User: How does this starting design, an 82-residue minibinder, sit on its target, a microcompartment protein from Lachnospiraceae?

Target: MGTSYGLIEVSGVVAAIDSLDAMCKAAEVSLVTWERKLGGRLVTLIVEGDVADCKAAVEAASAICAANRHILASSGVIAAPAEETRKMVALSRKRIAPEEPETPKTETKKTETKKTEHKKSDQKQKPKKK

Starting binder: ETLKEKIKKELKKVEKLIEIAEKNPSPEVFKAMQDMQQEVIKFLEANGVTVTRGPGGGHSSEGQFYFLKFLKKILLILLANN

The two are predicted to dock like this:
């Protein structure tokens, strides 16, 4: 699967620096590039990361631009096709839905400590936390 | 028709309109830019892309032109990932 991307287009280098700083503080994103086009007033920042991180980064940049009166011209998020995201959503379900006591972690929905009957073919290394 | 082919079709339309707008700005071209932006936004949203025009984006002909170029950048990234 590919990565997701966040894009911000702002007016001026100061706005771009403030936006990039806010994005990196708010989310785990990496700068892919920034581009100054056509004599330079608009700066486009492109970051990459998981879709949730890219959304959070764009939101943070928008908030700092509003707070500092910077001109934000456009923004966007390009979501990667969802297989990695679906896996992460499935793993994080445990925080929302368990009706039974649950060992915290990235494991199956086994709330018991059934590590002793762990099947060989299912060697997911159940992190476990009782 | 594959998604990649659809993206290429949208890109060709956008590139042609940008070229026309650079040479022959007019109210008719301005309207065509607005229509193209709406078409491309709908296409992008159907394909996992969210685009927001910021409060400073403006609705002048210059602002419309820069927004259309922004949409072109997004189409290029989407094409490269499909």
């Amino acid at each position: 699967m590919g990565t997701s991307y966040g894009l911000i287009e702002v007016s001026g280098v100061v706005a771009a620096i403030d936006s990039l700083d806010a994005m990196c503080k708010a989310a785990e994103v990496s700068l892919v590039t920034w581009e100054r086009k056509l004599g330079g007033r608009l700066v486009t920042l492109i970051v990459e990361g998981d879709v949730a991180d890219c959304k959070a980064a764009v939101e943070a940049a928008s908030a700092i631009c509003a707070a500092n009166r910077h001109i934000l011209a456009s923004s966007g998020v390009i979501a990667a096709p969802a297989e990695e995201t679906r896996k992460m959503v499935a793993l994080s379900r445990k925080r929302i839905a368990p009706e039974e006591p649950e060992t915290p972690k990235t494991e199956t929905k086994k709330t018991e400590t059934k590590k002793t009957e762990h099947k060989k073919s299912d060697q997911k290394q159940k992190p476990k936390k009782k | 028709e594959t998604l990649k082919e659809k993206i290429k079709k949208e890109l060709k339309k956008v590139e042609k309109l940008i070229e026309i707008a650079e040479k022959n700005p007019s109210p008719e071209v301005f309207k065509a830019m607005q229509d193209m932006q709406q078409e491309v936004i709908k296409f992008l949203e159907a394909n996992g892309v969210t685009v927001t025009r910021g409060p400073g984006g403006g609705h002048s002909s210059e602002g419309q032109f820069y927004f259309l170029k922004f949409l072109k950048k997004i189409l290029l990234i989407l094409l490269a990932n499909n």

Reply: All structures and outcomes here are computed, so the effects are plausible but untested. The binder lays its strand along the target's, with G48, T50, T52, G54 and G56 making backbone hydrogen bonds to target A79, V77, S75, A73 and L72, respectively. Its third helix covers the neighbouring sheet, including target Y5, L7 and I78. This design is the current lead until a trial outranks it.

User: Binder V49 touches target I78, T50 pairs with V77, and Y66 rests on L38 and L42. What do V49I, T50V and Y66I do?

Reply: The variant ranks far worse. The model cannot place it reliably, so there are no new contacts to explain why.

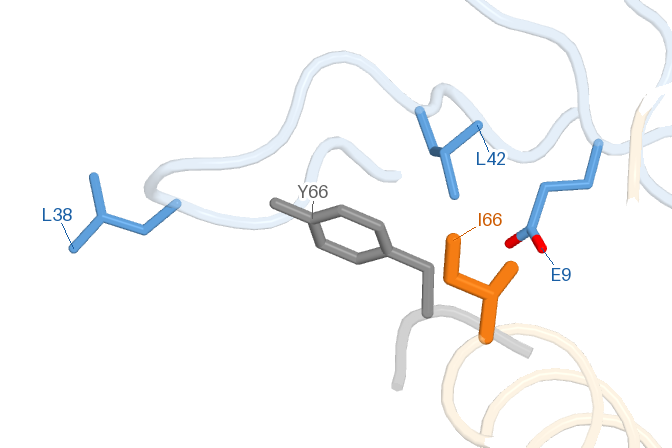
Y66I beside target E9, L38 and L42, with the old side chain gray, the new one orange and target residues blue. Throughout, dashed lines are the polar contacts of just the one model drawn; the description keeps to bonds found in a majority of the models.

User: What about G54L, K69M and K73N? G54 pairs with target A73, K69 touches L38, and K73 forms a salt bridge with E35 and touches T44.

Reply: This is predicted to bind worse. Binder L54 keeps its pairing and meets target L72 and S74, but G56 loses its backbone bond. M69 shifts to target K37, and N73 offers E35 a hydrogen bond instead of a salt bridge. Losing positive charge beside that glutamate may be part of the cost.

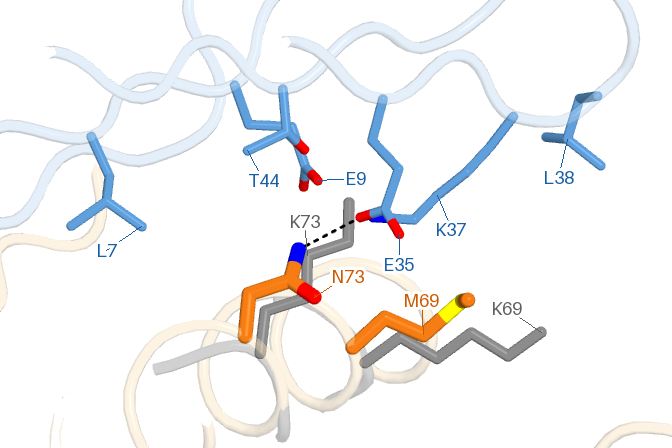
K73N and K69M near target E9, E35, K37, L38 and T44.

User: Binder F70 lies across target L7, E9, S74 and S75. What if F70L joins K69E and K73R, replacing those same lysines?

Reply: The combination is predicted to be strongly deleterious, and no dependable pose emerges. Arginine keeps the charge at binder position 73, but that is not enough alongside a lost ring and a charge reversal.

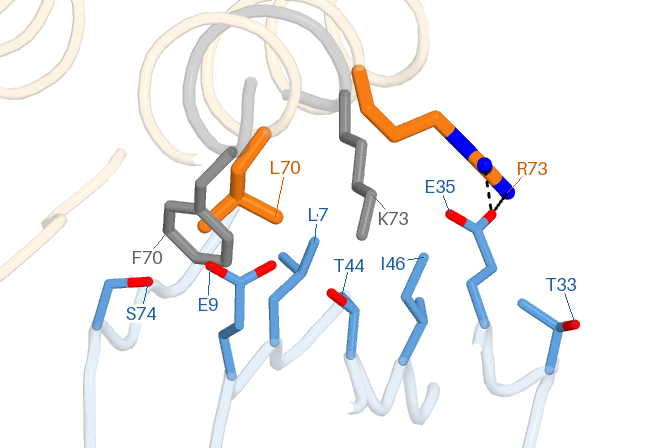
F70L and K73R near target L7, E9, E35, T44 and S74.

User: And Y66K, F67W, I74M and N81H? Y66 covers target L38 and L42, F67 meets S74, I74 touches L7 and I78, and N81 grazes Y5.

Reply: The modelled interaction gets weaker. Binder K66 retains only target L42, W67 stays on S74, M74 adds G76, and H81 settles against Y5, while binder I77 trades Y5 for L7. The added contacts perhaps fail to make up for a disturbed fit.

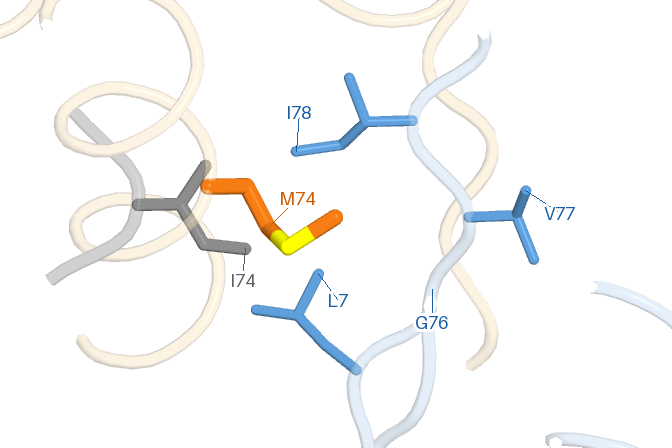
I74M beside target L7, G76, V77 and I78.

User: How do T2S, T52H and N81M fare? T2 has no stable contact, T52 pairs with target S75, and N81 only brushes Y5.

Reply: They rank better, and this becomes the current lead. Binder S2 stays free and H52 keeps the backbone bond, while M81 lies against target Y5, I78 and A80. A flexible, nonpolar side chain suits that hydrophobic patch, making M81 the likeliest contributor, though its effect is not isolated.

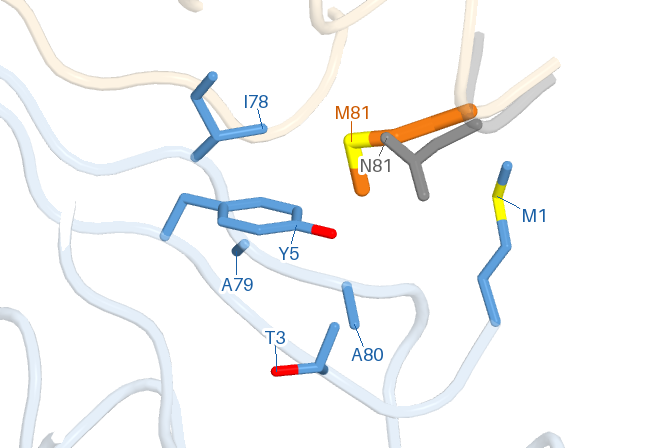
N81M among target T3, Y5, I78 and A80.

User: What follows from G48V, T50V and G54I, at residues whose backbones pair with target A79, V77 and A73?

Reply: A much weaker binder is expected. Those pairings survive, and binder V48 and I54 add contact with target A79 and L72, but G56 loses its bond to L72. Branched side chains may strain loops that rely on glycine's freedom to bend.

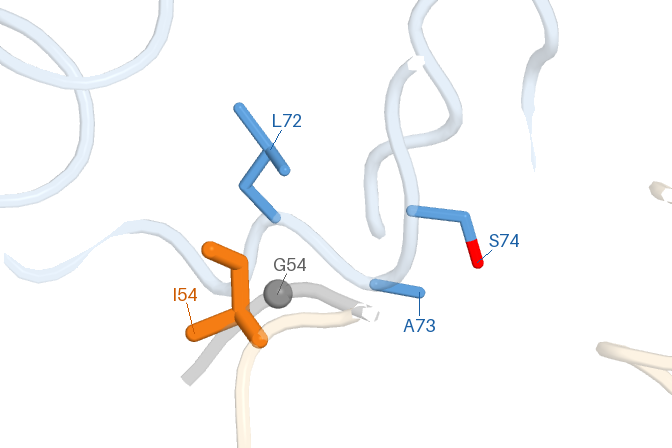
G54I beside target L72, A73 and S74.

User: Consider V49L, G54N and I77A. V49 touches target I78, G54 pairs with A73, and I77 contacts Y5 and I78.

Reply: These rank far worse, leaving the binding mode uncertain. Alanine may leave the hydrophobic patch underfilled, or leucine may crowd it, but no reliable contacts settle the matter.

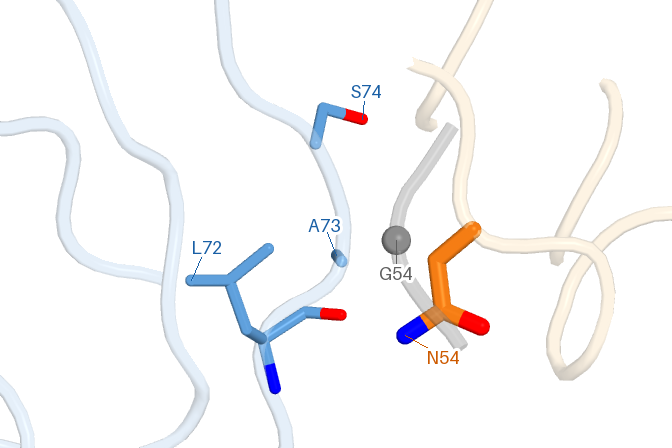
G54N, laid onto the earlier design's pose, near target L72, A73 and S74.

User: In the current lead, Y66 touches target L42, K69 has no lasting contact, and F70 spans L7, E9, S74 and S75. What about Y66V, K69L and F70T?

Reply: The modelled interaction gets much weaker. Binder V66 still meets target L42, L69 skims K37, and I77 loses Y5. Binder T70 hydrogen-bonds to target E9 and S74 but no longer reaches L7 or S75, suggesting that polar bonds are a poor substitute for the ring's broad coverage.

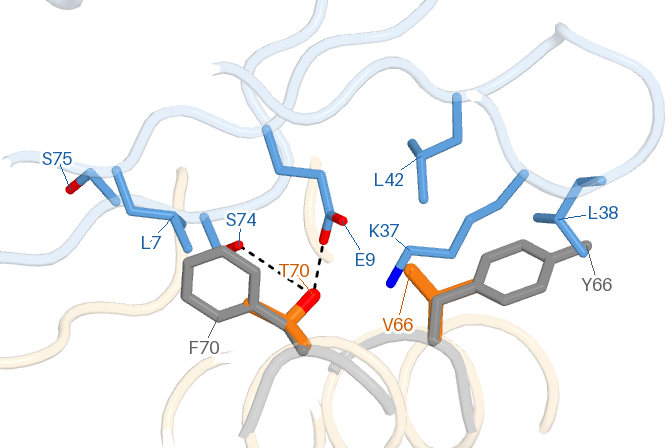
F70T and Y66V near target L7, E9, L42, S74 and S75.

User: How about V49A, G57V and Y66H? V49 meets target I78, G57 grazes L72 and A73, and Y66 rests on L42.

Reply: Together they are predicted to be neutral, so the current lead stays. Binder A49 and H66 keep their partners, and V57 leans on target A73. Binder G56 loses its backbone bond here too, so that loss alone probably does not explain the earlier declines.

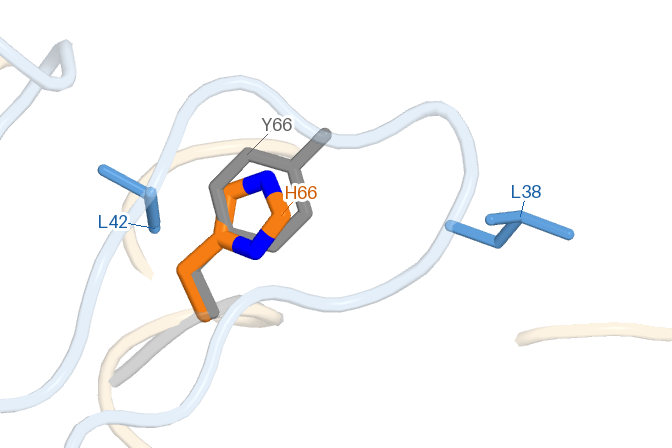
Y66H beside target L38 and L42.

User: Take T50Y, F67Q, K73H and M81V. T50 pairs with target V77, F67 touches S74, and M81 covers Y5, I78 and A80. K73 now has salt bridges to E9 and E35 and a hydrogen bond to T44.

Reply: This variant is predicted to bind far worse, and its placement is unresolved. Histidine is shorter than lysine and mostly uncharged, so it may serve the glutamates poorly, though any of these mutations could contribute.

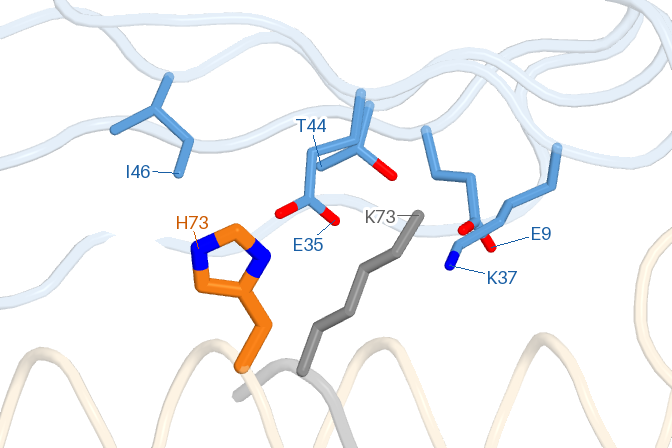
K73H near target E9, E35 and T44.

User: What happens with V49A, R53I, G56E and G58A? V49 contacts target I78, R53 brushes A73, G56 pairs with L72, and G58 has no stable partner.

Reply: The result is expected to be a stronger binder and becomes the current lead. Binder A49 keeps target I78, I53 still brushes A73, E56 gives up the backbone bond and grazes I71, and A58 stays free. These contacts do not explain the gain. Replacing glycines might stiffen the loop.

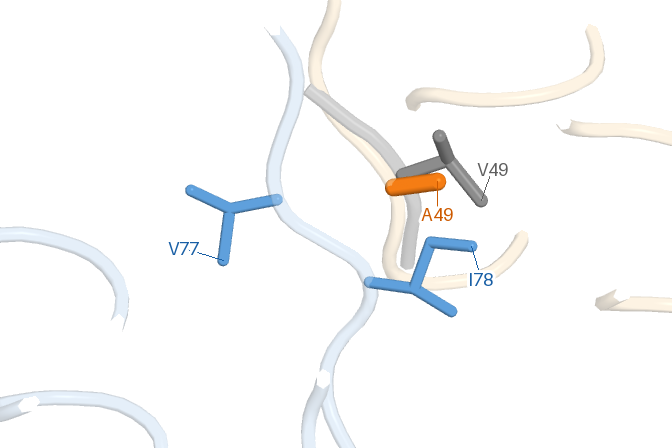
V49A beside target V77 and I78.

User: And A49L, F67N and K73T? A49 touches target I78, F67 meets S74, and K73 engages E9, E35 and T44.

Reply: They rank far worse, with no trustworthy pose. Threonine cannot form lysine's salt bridges, and asparagine lacks phenylalanine's broad face. Bulk at binder position 49 is also suspect, since leucine and isoleucine appear there only in poorly ranked variants.

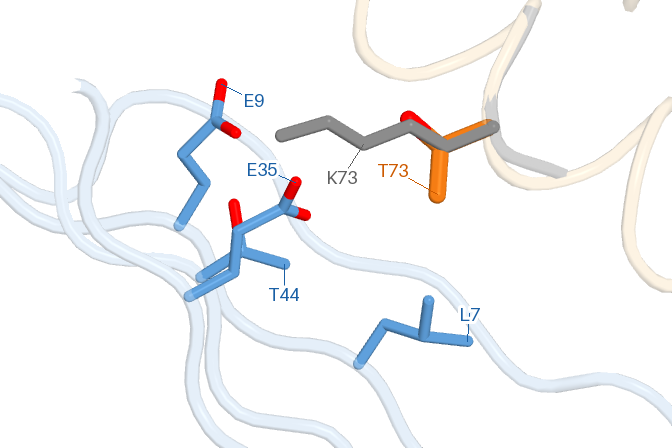
K73T, laid onto the earlier design's pose, near target E9, E35 and T44.

User: Binder H52 pairs with target S75 and F67 touches S74, while E62 and A80 lack steady partners. What do H52L, E62W, F67Q and A80Y do?

Reply: The predicted effect is strongly deleterious. Binder L52 keeps the pairing, W62 skims target L38, and Y80 finds no partner. Binder Y66 regains target L38, but Q67 only grazes A73 and S74, and K73 loses its bonds to E9 and T44. The helix may sit less snugly without the ring at position 67.

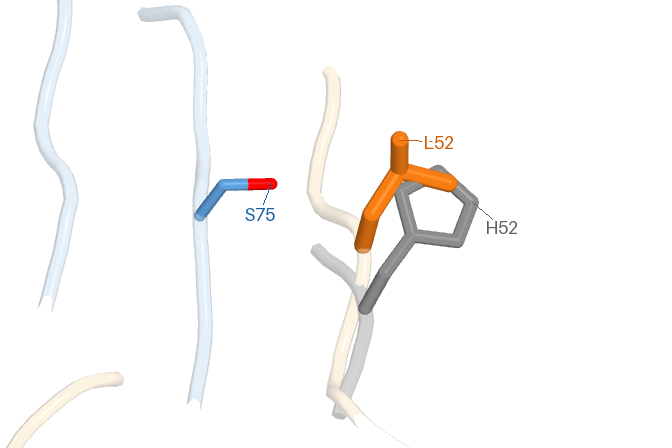
H52L beside target S75.

User: What of E62M, F67A and M81Q? E62 has no regular contact, F67 rests on target S74, and M81 now touches Y5 and I78.

Reply: Predicted binding is far worse. Binder M62 and A67 have no steady contacts, and K73 loses its salt bridge to target E9. Binder Q81 leaves the hydrophobic patch for a hydrogen bond to the backbone of target T3. Giving up nonpolar contact at both ends of the helix is a plausible cause.

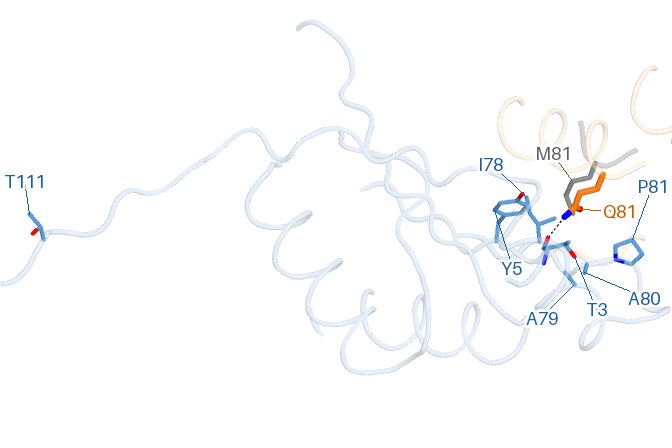
M81Q near target T3, Y5 and I78.

User: Binder K4, P25 and Q37 make no stable contact with the target. How do K4R, P25M and Q37N fare?

Reply: The modelled interaction gets stronger, making this the current lead. None of the new residues holds the target either, so their contacts offer no explanation. An indirect effect on the binder's fold is possible.

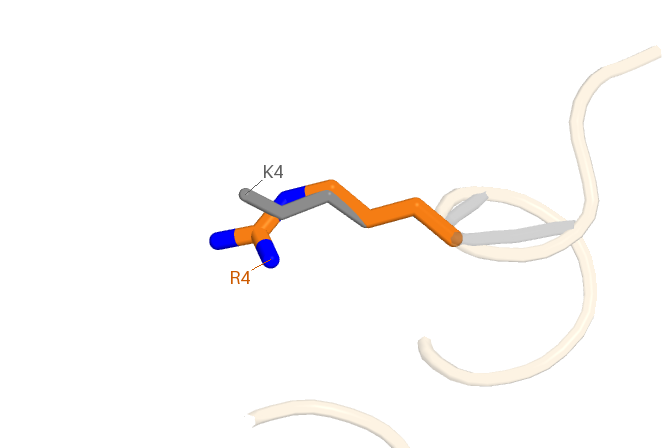
K4R, with the old binder laid onto the new pose and no target residue close enough to draw.

User: Binder E1, E10 and G57 also lack stable contacts. What about E1P, E10Q and G57V?

Reply: The ranking is essentially unchanged, and they are not kept. Binder P1 and Q10 stay free, V57 meets target A73, and K73 loses its hydrogen bond to T44. These small shifts may cancel or simply matter little.

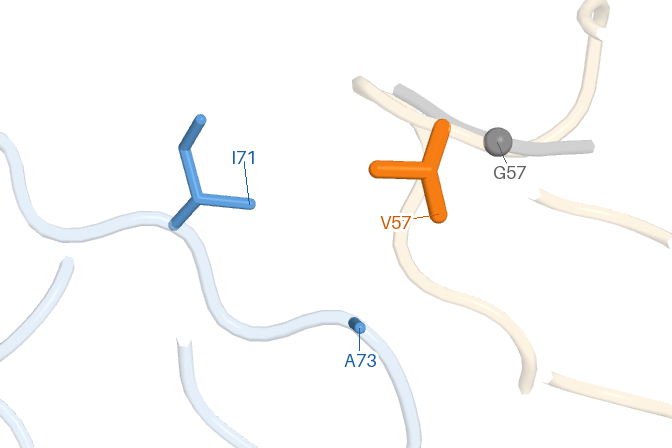
G57V beside target I71 and A73.

User: Binder V51 brushes target S75 and G76, E62 now forms a salt bridge with R41, and K73 bonds to E9 and T44. What comes of V51R, E62D and K73M?

Reply: The expected result is a much weaker binder, which the model cannot position with confidence. Methionine has roughly lysine's length without its charge, aspartate shortens the reach toward target R41, and arginine may crowd the strand. Their effects cannot be separated.

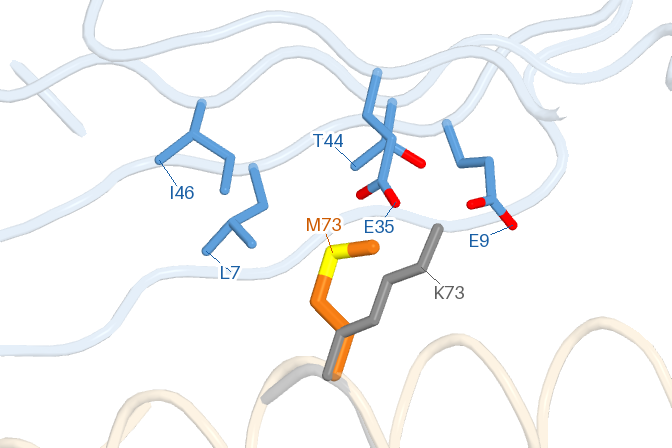
K73M, laid onto the earlier design's pose, near target E9, E35 and T44.

User: And L3A, Y66W, F70L and K73P? L3 has no steady partner, Y66 touches target L42, F70 covers L7, E9, S74 and S75, and K73 holds E9 and T44.

Reply: This ranks far worse, without a credible pose. Proline removes the charge and probably disrupts the helix, while leucine offers less surface than phenylalanine, so little can be concluded about the tryptophan.

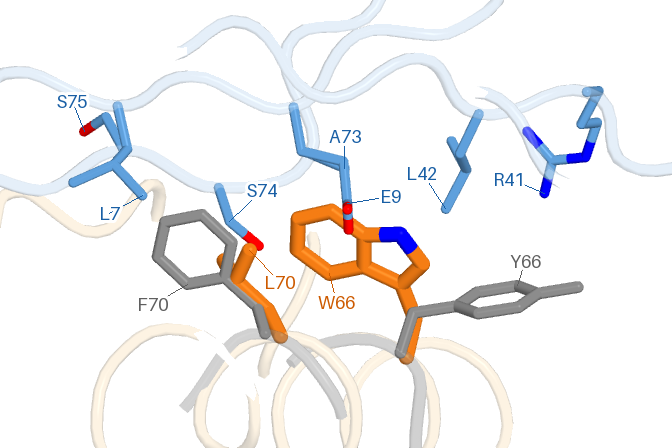
F70L and Y66W, laid onto the earlier design's pose, near target L7, E9, L42 and S74.

User: How do K9R, N24D, G54S and Y66H compare? K9 and N24 have no stable contacts, G54 pairs with target A73, and Y66 meets L42.

Reply: They are predicted to bind about equally well and are not carried forward. Binder R9 and D24 stay free, S54 keeps the pairing while nestling against target A73, and H66 retains L42. Serine appears small enough for the loop, and histidine again seems an adequate replacement for tyrosine.

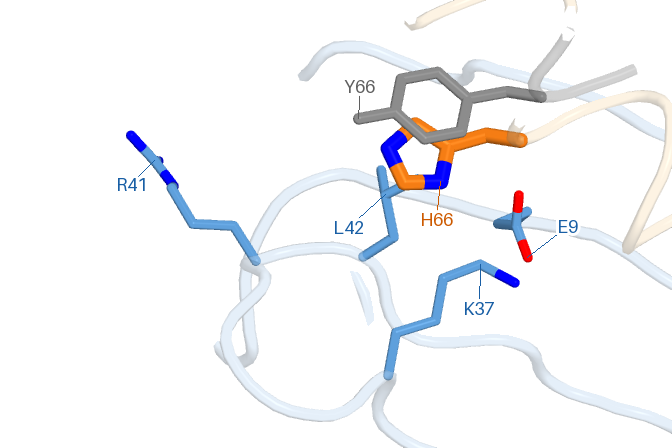
Y66H near target K37, R41 and L42.

User: Which design is best overall?

Reply: It is the current lead, carrying T2S, K4R, P25M, Q37N, V49A, T52H, R53I, G56E, G58A and N81M. It ranks far better than the start, and its predicted interface is confident.

Final binder: ESLREKIKKELKKVEKLIEIAEKNMSPEVFKAMQDMNQEVIKFLEANGATVHIGPEGAHSSEGQFYFLKFLKKILLILLAMN

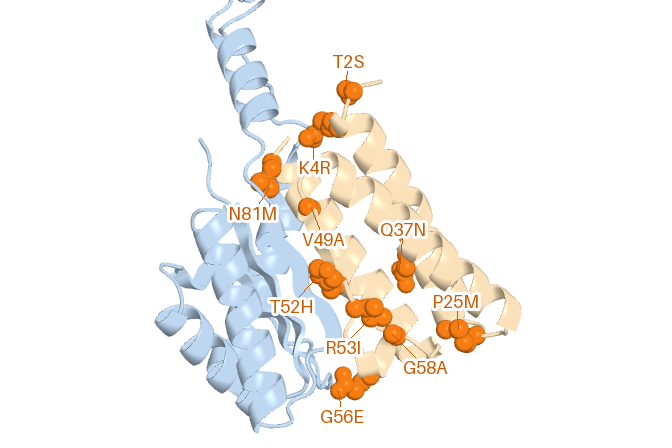
The final complex, with the target pale blue, the binder pale orange and side chains that differ from the start as orange spheres.

User: So what does this target want from a binder?

Reply: Since mutations come in groups, preferences at single positions are inferences. The predictions favor a strand that pairs through binder positions 48, 50, 52 and 54 with target A79, V77, S75 and A73, while the bond from position 56 is dispensable. They favor small residues at binder positions 49 and 54, and glycine at 48.

On the helix, they favor phenylalanine at 70 over target L7, E9, S74 and S75, phenylalanine at 67 against S74, and tyrosine or histidine at 66 against L42. Binder I74, I77 and M81 supply nonpolar cover for the patch formed by target Y5, L7 and I78. Lysine is preferred at binder position 73, near target E9, E35 and T44, and binder E62 complements target R41.

The predictions argue against bulk at binder positions 49 and 54, losing the rings at 67 and 70, replacing K73, and trading hydrophobic coverage for hydrogen bonds.